# Reviewing nanobody edits against a winged helix-turn-helix domain

The target, a winged helix-turn-helix domain-containing protein from Pseudonocardiaceae, poses a mixed chemical problem. Its site combines a strand edge offering backbone hydrogen bonds, a largely nonpolar helix face, and loops bearing acidic side chains. All structures and binding outcomes here come from computational prediction, not measurement.

Target sequence: MTHTVRVHDRPVPLTRKEFELLTLLACHPGDVVGRRQILRQVWDDDDLTRSRTIDTHVNSLRRKLGSSDWVVTVRGVGFRLAEI

Starting nanobody: QVQLQESGGGLVQAGGSLRLSCAASGSIFRILSMGWYRQAPGKEREFVATIVRGGLLIYADSVKGRFTISRDNAKNTVYLQMNSLKPEDTAVYYCAVAARSRSDPSREYRYWGQGTQVTVSS

Predicted structure:
């Protein structure tokens, strides 16, 4: 299954979970999306003991997007897209 | 406040093309993203495509390779070029804009257009 994201003119292949996470953040640009909401909407899960799966996917997104600046960690709360 | 004006919908035969436009106007401090969602009868509104400030473009799998999102920053206008249309693309298409207004520049708001009907006949 192919998931299409571009950074300017560069295509960025993502896994389904990476794509769903990025799309959720992009629906609320500038707003913090909490860890519980991310688990529920991307993983259909409300078990916060699994919230570190989010961190793994965020790290992968940062690498694949080519910059750590796209996704901002908000300690103790969640993540947001940066306002670049 | 921010107002959205959508245009470009209509009836087209399968395999045809349409171009949707959405112009944002009003008291705009900063546009964070502009994009498109659609809602077919009896279904939930679904994501189609978005362009995020800084050059990030995201497309739903269902429209990859057929739809192209673009924007004109000088006009605060987003476009959705829809090629190779299929009956499954029939829906009301909604412009969605995330922006900070000048009246409350510290807070993001999400604005929706009125929707424009796209009908693809077989």
């Amino acid at each position: 299954m192919t998931h299409t994201v571009r950074v300017h003119d560069r295509p960025v292949p993502l896994t389904r979970k990476e794509f769903e996470l990025l799309t959720l953040l992009a629906c609320h640009p500038g707003d913090v999306v909490g860890r519980r909401q991310i688990l529920r909407q991307v993983w259909d899960d409300d078990d916060l003991t699994r919230s570190r799966t989010i961190d793994t996917h965020v790290n992968s997104l940062r690498r694949k997007l080519g910059s750590s600046d796209w996704v901002v960690t908000v300690r103790g709360v969640g993540f947001r897209l940066a306002e670049i | 406040q921010v107002q959205l004006q959508e245009s470009g919908g209509g009836l087209v035969q399968a395999g045809g093309s349409l171009r949707l436009s959405c112009a944002a106007s009003g008291s705009i401090f900063r546009i964070l993203s502009m994009g498109w969602y659609r809602q077919a009868p009896g279904k939930e509104r679904e994501f189609v495509a978005t362009i995020v400030r800084g050059g990030l473009l995201i497309y739903a799998d269902s429209v990859k390779g057929r739809f192209t999102i673009s924007r004109d920053n000088a006009k605060n206008t987003v476009y959705l070029q829809m090629n190779s249309l299929k009956p499954e693309d029939t829906a009301v298409y909604y412009c969605a804009v995330a922006a900070r207004s000048r009246s409350d520049p510290s807070r993001e708001y999400r604005y929706w257009g009125q929707g424009t009907q796209v009908t693809v006949s077989s």

Numbering is sequential along each chain and follows no antibody scheme. The binder's CDR2 loop runs along the target's strand, while CDR1 and CDR3 reach target Pro29 and Glu83. Each step edits the current lead, initially the starting nanobody, and is compared with it. Headings name binder residues.

## Step 1: phenylalanine in place of Gly55

Gly55, in CDR2, hydrogen-bonds backbone to backbone with target His8. The variant is predicted to bind far worse, and no reliable pose emerges. The loop may need glycine's conformational freedom, or lack room for a ring.

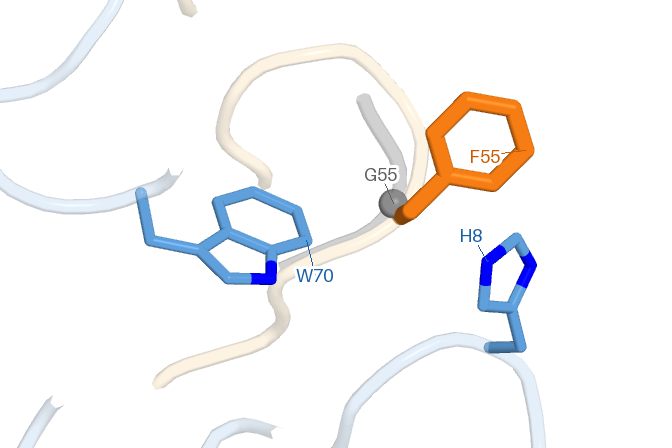
Phenylalanine in place of Gly55 near target His8 and Trp70, with the old residue gray, the new orange and the target blue. Throughout, dashed lines are the polar contacts of just the one model drawn; the text goes by what most predictions agree on, which may be fewer bonds.

## Step 2: leucine in place of Arg110

In CDR3, Arg110 lies against target Cys27 and hydrogen-bonds to its backbone. With leucine, the nanobody is predicted to bind worse. The new side chain only grazes Cys27, and its lack of a hydrogen-bond donor probably explains the decline.

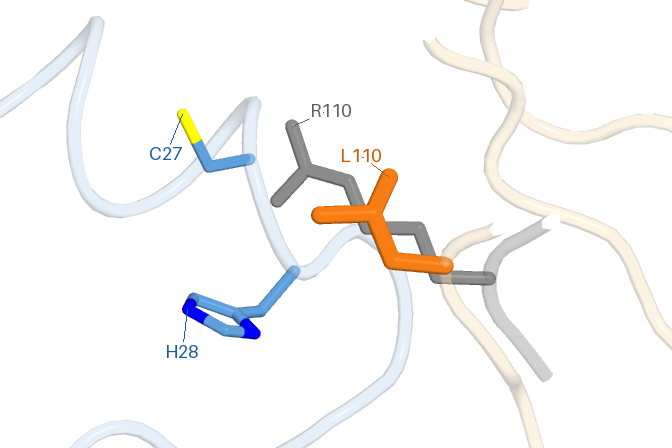
Leucine in place of Arg110, beside target Cys27 and His28.

## Step 3: methionine in place of Gly54

The backbone of CDR2's Gly54 hydrogen-bonds to target His8. This variant is predicted to bind worse. Methionine finds no lasting contact, and binder Arg30 and Leu32 lose their salt bridge and packing, respectively, with target Glu83. A long side chain may shift the binder's seating.

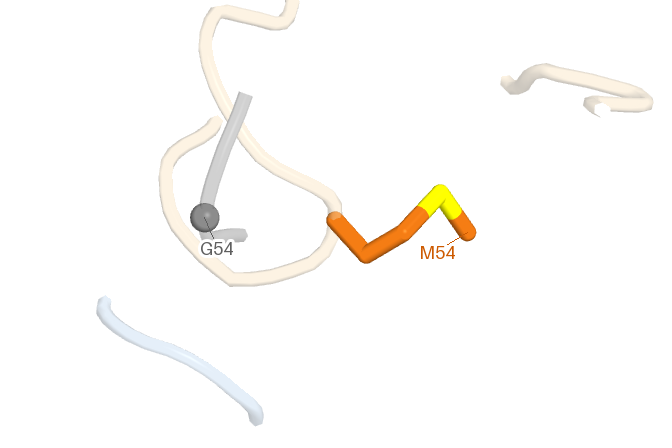
Methionine in place of Gly54, with the old binder overlaid on the new pose and no target residue near enough to draw.

## Step 4: phenylalanine in place of Leu56, tyrosine in place of Arg110

Leu56 of CDR2 nestles against target Val5, Leu22 and Trp70, while Arg110 bonds to the target's Cys27 backbone. Together, the edits are predicted to bind far worse, leaving the pose uncertain. Phenylalanine could overfill the nonpolar patch and tyrosine could miss the bond, but their effects cannot be separated.

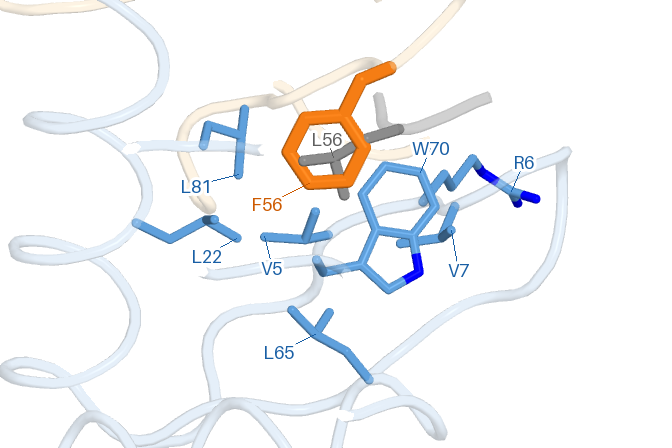
Phenylalanine in place of Leu56, among target residues including Val5, Leu22 and Trp70.

## Step 5: asparagine in place of Leu57, tyrosine in place of Arg100

Leu57 in CDR2 pairs its backbone with that of target Arg6, and Arg100 in CDR3 forms a salt bridge with target Glu83. The pair is predicted to bind far worse, with no dependable placement. Asparagine favors strands less than leucine does, and tyrosine removes the charge, so either could be responsible.

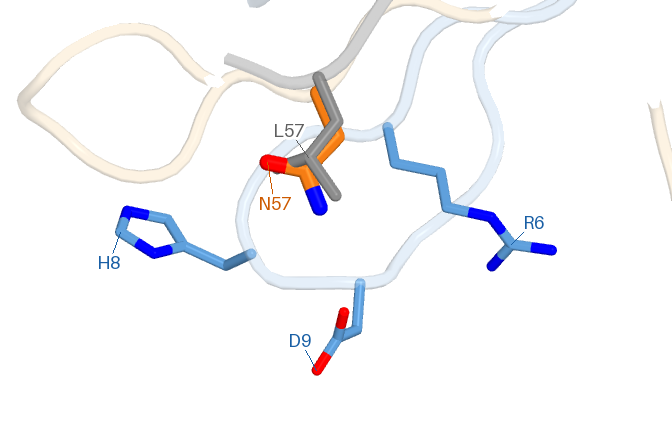
Asparagine in place of Leu57, near target Arg6, His8 and Asp9.

## Step 6: lysine in place of Leu56, methionine in place of Arg110

These edits touch the contacts with the target's Val5, Leu22 and Trp70 patch and its Cys27 backbone. The result is predicted to bind far worse and has no convincing pose. Burying lysine's charge is probably costly, though methionine also gives up a hydrogen-bond donor.

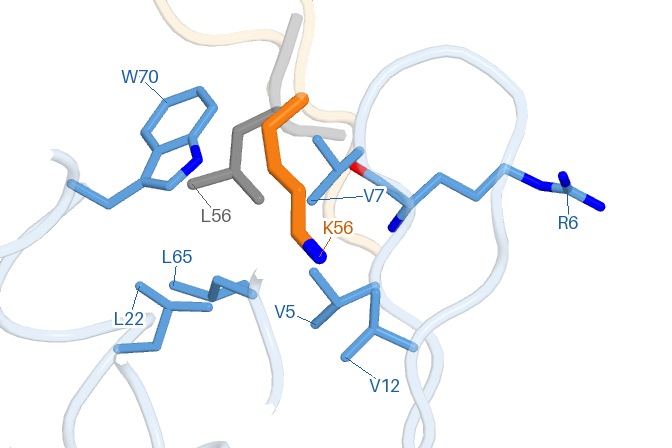
Lysine in place of Leu56, overlaid on the earlier design's pose near target Val5, Leu22 and Trp70.

## Step 7: phenylalanine in place of Gly55, isoleucine in place of Leu57, phenylalanine in place of Tyr59

These CDR2 residues pair with the backbones of target His8, Arg6 and Thr4, respectively. The combination is predicted to bind far worse, without a settled pose. Phe55 alone did the same in step 1, so this says little about the other edits.

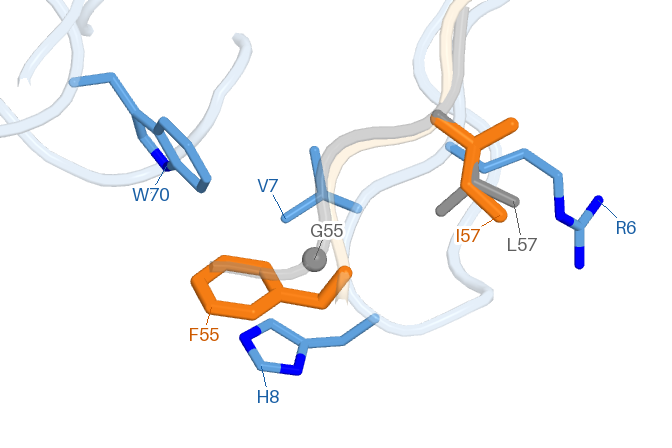
Phenylalanine in place of Gly55 and isoleucine in place of Leu57, alongside target Arg6, Val7, His8 and Trp70.

## Step 8: isoleucine in place of Gly54

Gly54 supplies a backbone hydrogen bond to target His8. With isoleucine, the design is predicted to bind far worse, and its position is unresolved. Branching next to the backbone may strain the loop more than flexible methionine does.

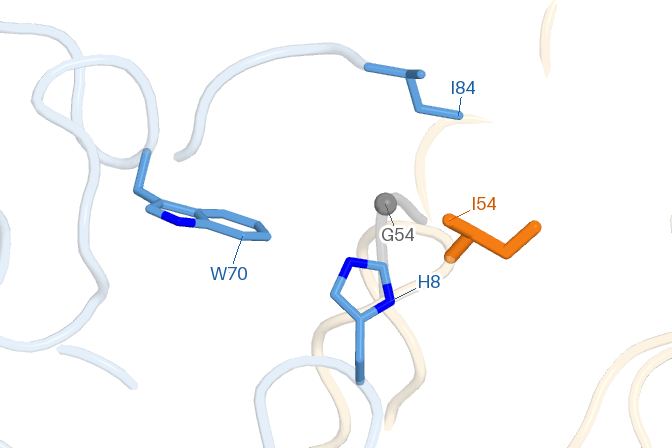
Isoleucine in place of Gly54, near target His8, Trp70 and Ile84.

## Step 9: glutamate in place of Gly55, threonine in place of Ile58

Gly55 pairs with target His8, and its CDR2 neighbor Ile58 rests on target Val5, Phe19 and Leu22. The variant is predicted to bind far worse and yields no trustworthy pose. Glutamate may constrain the loop, while threonine offers less nonpolar surface; neither is tested alone.

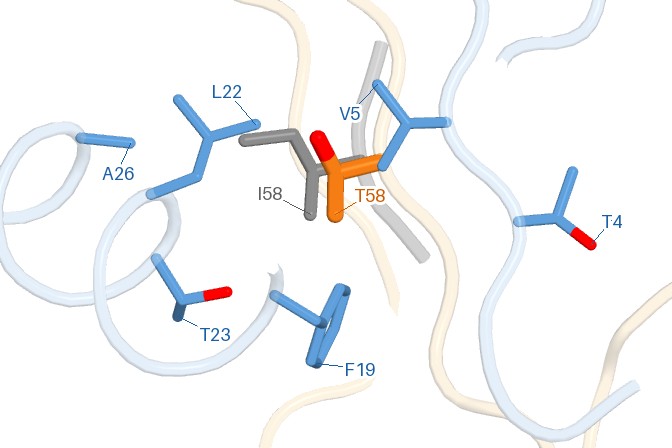
Threonine in place of Ile58, facing target residues including Val5, Phe19 and Leu22.

## Step 10: lysine in place of Arg110

Arg110 both touches target Cys27 and bonds to its backbone. Lysine is predicted to bind about as well, and the current lead stays. The hydrogen bond survives without the packing. Taken with the leucine result, this suggests that a long donor side chain is what matters.

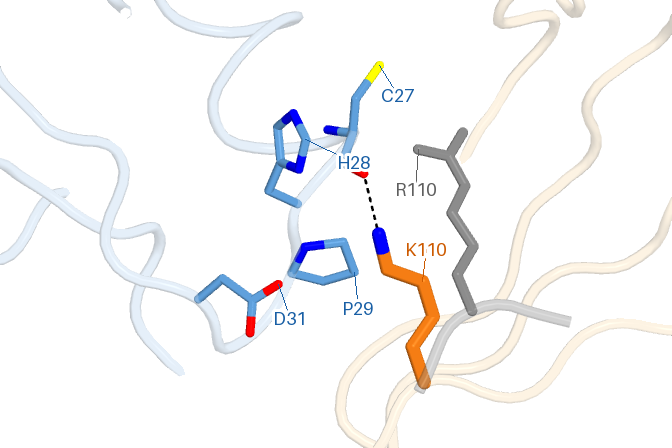
Lysine in place of Arg110, near target Cys27, His28, Pro29 and Asp31.

## Step 11: asparagine in place of Gly55

Gly55 contacts target His8 through backbone alone. The asparagine variant is predicted to bind worse. Yet it keeps that bond, adds another to His8, and leans on target His8 and Trp70. Elsewhere, binder Tyr37 meets target Cys27, and binder Glu108 moves from target Pro29 and Asp31 to Gly30. These contacts do not explain the decline; the loop may simply prefer glycine.

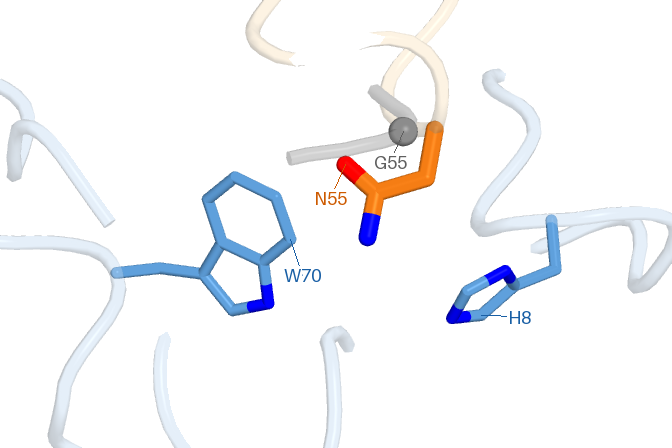
Asparagine in place of Gly55, beside target His8 and Trp70.

## Step 12: leucine in place of Val52, isoleucine in place of Leu57, alanine in place of Glu108

Val52 in CDR2 scarcely reaches target Ala26 and Leu81, and Leu57 pairs with target Arg6. Glu108 in CDR3 lies against target Pro29 and the like-charged Asp31. This design is predicted to bind better and becomes the current lead, carrying all three edits.

Leu52 now packs against Ala26 and Leu81, Ile57 preserves the backbone pairing, and Ala108 brushes target Pro29 and Gly30. Binder Arg53 loses its hydrogen bond to the backbone of target Ile84. Fuller packing, a strand-favoring residue and relief of charge repulsion could each contribute.

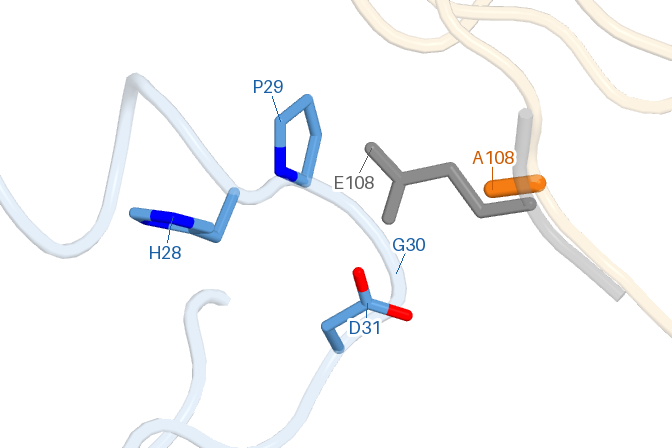
Alanine in place of Glu108, beside target His28, Pro29, Gly30 and Asp31.

## Step 13: lysine in place of Leu32, isoleucine in place of Ala108

Leu32 in CDR1 sits against target Pro29 and Glu83, while Ala108 lightly touches target Pro29 and Gly30. The edited nanobody is predicted to bind far worse.

Both new side chains contact Glu83 and leave Pro29, and binder Arg30 loses its salt bridge. Binder Leu52 and Tyr59 also lose their holds on target Ala26 and Thr4, despite packing gains at binder Tyr37 and Leu56. Crowding around Glu83 may displace the binder, with either edit a possible cause.

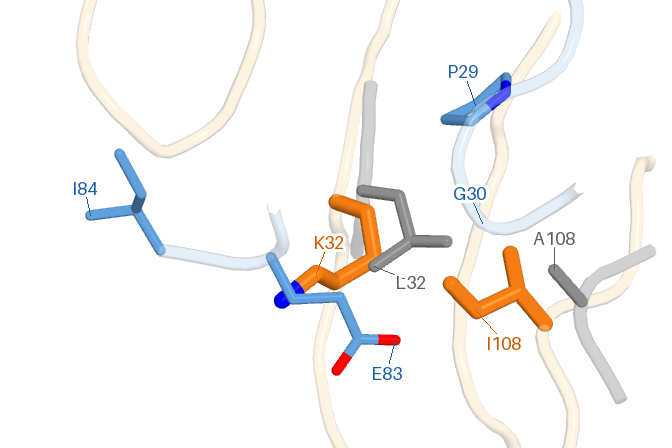
Lysine in place of Leu32 and isoleucine in place of Ala108, near target Pro29, Gly30, Glu83 and Ile84.

## Step 14: glycine in place of Ser33, phenylalanine in place of Tyr59

Ser33 in CDR1 just reaches target Pro29. Tyr59 lies against target Thr4 and pairs with its backbone. The variant is predicted to bind better, and both edits enter the current lead.

Gly33 makes no persistent contact, and Phe59 gives up Thr4, only skimming target Phe19. However, binder Phe47, Leu52 and Leu56 gain packing on target Cys27, Pro29 and Val5, respectively. The trimmed side chains may allow closer seating, though neither edit can be credited alone.

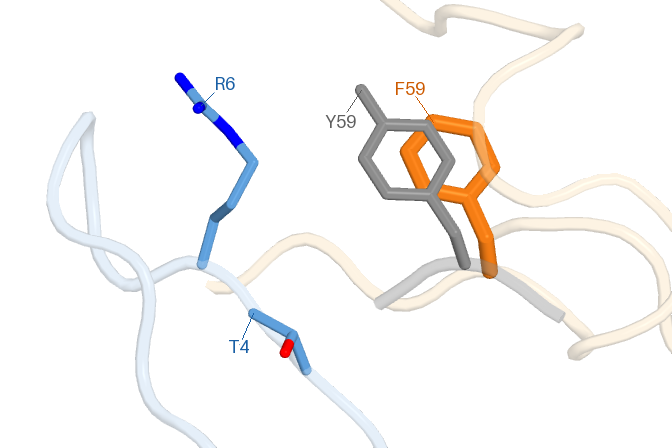
Phenylalanine in place of Tyr59, near target Thr4 and Arg6.

## Step 15: proline in place of Arg102

Arg102 in CDR3 has no stable contact with the target. Predicted binding is essentially unchanged, and the edit is not kept. Proline also stays clear, probably explaining the indifference, although binder Ile58 gains contact with target Thr23.

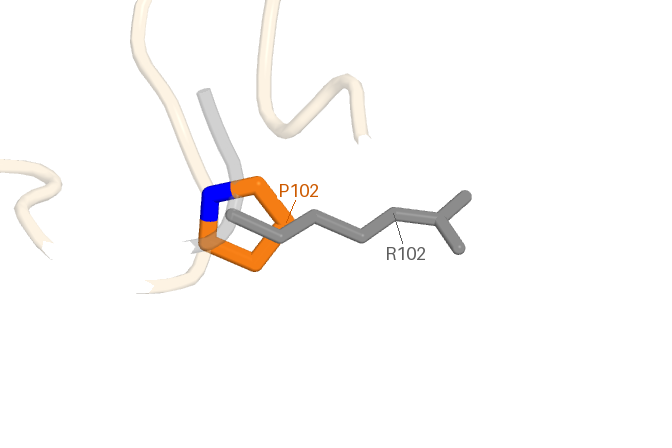
Proline in place of Arg102, with no target residue near enough to draw.

## Step 16: serine in place of Gly54

Gly54 still bonds to target His8 through its backbone. With serine, the nanobody is predicted to bind better and becomes the current lead. Ser54 retains the bond and nestles against target Trp70 and Ile84, while binder Ile57 and Ile58 gain packing on target Arg6 and Thr23. The space seems to suit a small side chain, although methionine and isoleucine were tried on an earlier lead.

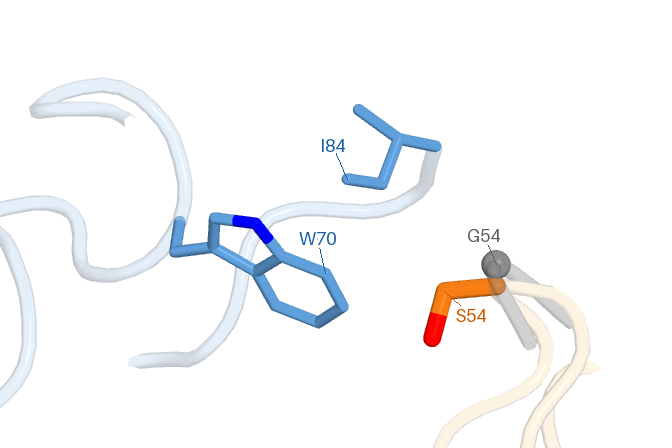
Serine in place of Gly54, beside target Trp70 and Ile84.

## The resulting design

The best design overall comes from step 16 and carries Gly33, Leu52, Ser54, Ile57, Phe59 and Ala108. It is predicted to bind far better than the starting nanobody, with a confidently modelled interface.

Final sequence: QVQLQESGGGLVQAGGSLRLSCAASGSIFRILGMGWYRQAPGKEREFVATILRSGLIIFADSVKGRFTISRDNAKNTVYLQMNSLKPEDTAVYYCAVAARSRSDPSRAYRYWGQGTQVTVSS

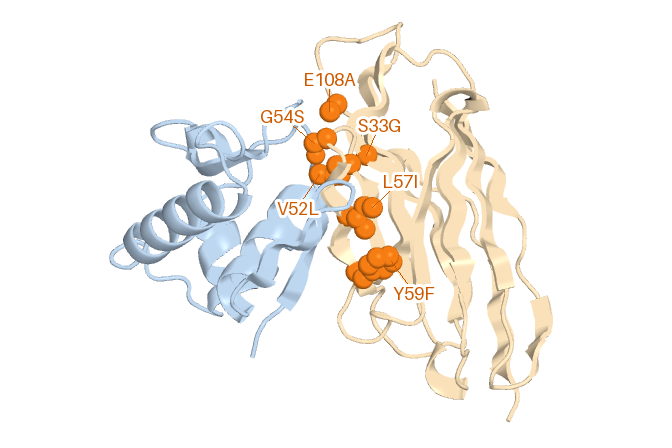
The final complex, with the target pale blue, the binder pale orange and side chains changed from the start as orange spheres.

## What this target wants from a binder

The predictions favor a CDR2 that pairs with the backbone of target Arg6 and His8, using serine at binder position 54, glycine at 55 and a branched nonpolar residue at 57. Aliphatic side chains at binder positions 52, 56 and 58 cover target Val5, Phe19, Leu22, Ala26 and Trp70, with framework Phe47 on target Thr23 and Cys27.

Around that core, the favored design keeps binder Arg30 and Arg100 paired with target Glu83, and binder Leu32 against target Pro29. Binder position 110 prefers arginine or lysine to reach the target's Cys27 backbone.

The clearest things to avoid are bulk at binder position 54, replacing Gly55 and a nonpolar residue at 110. Evidence from combined edits, which is less certain, also argues against charge or a ring at 56, polar residues at 57 and 58, an acid near target Asp31, and crowding around target Glu83.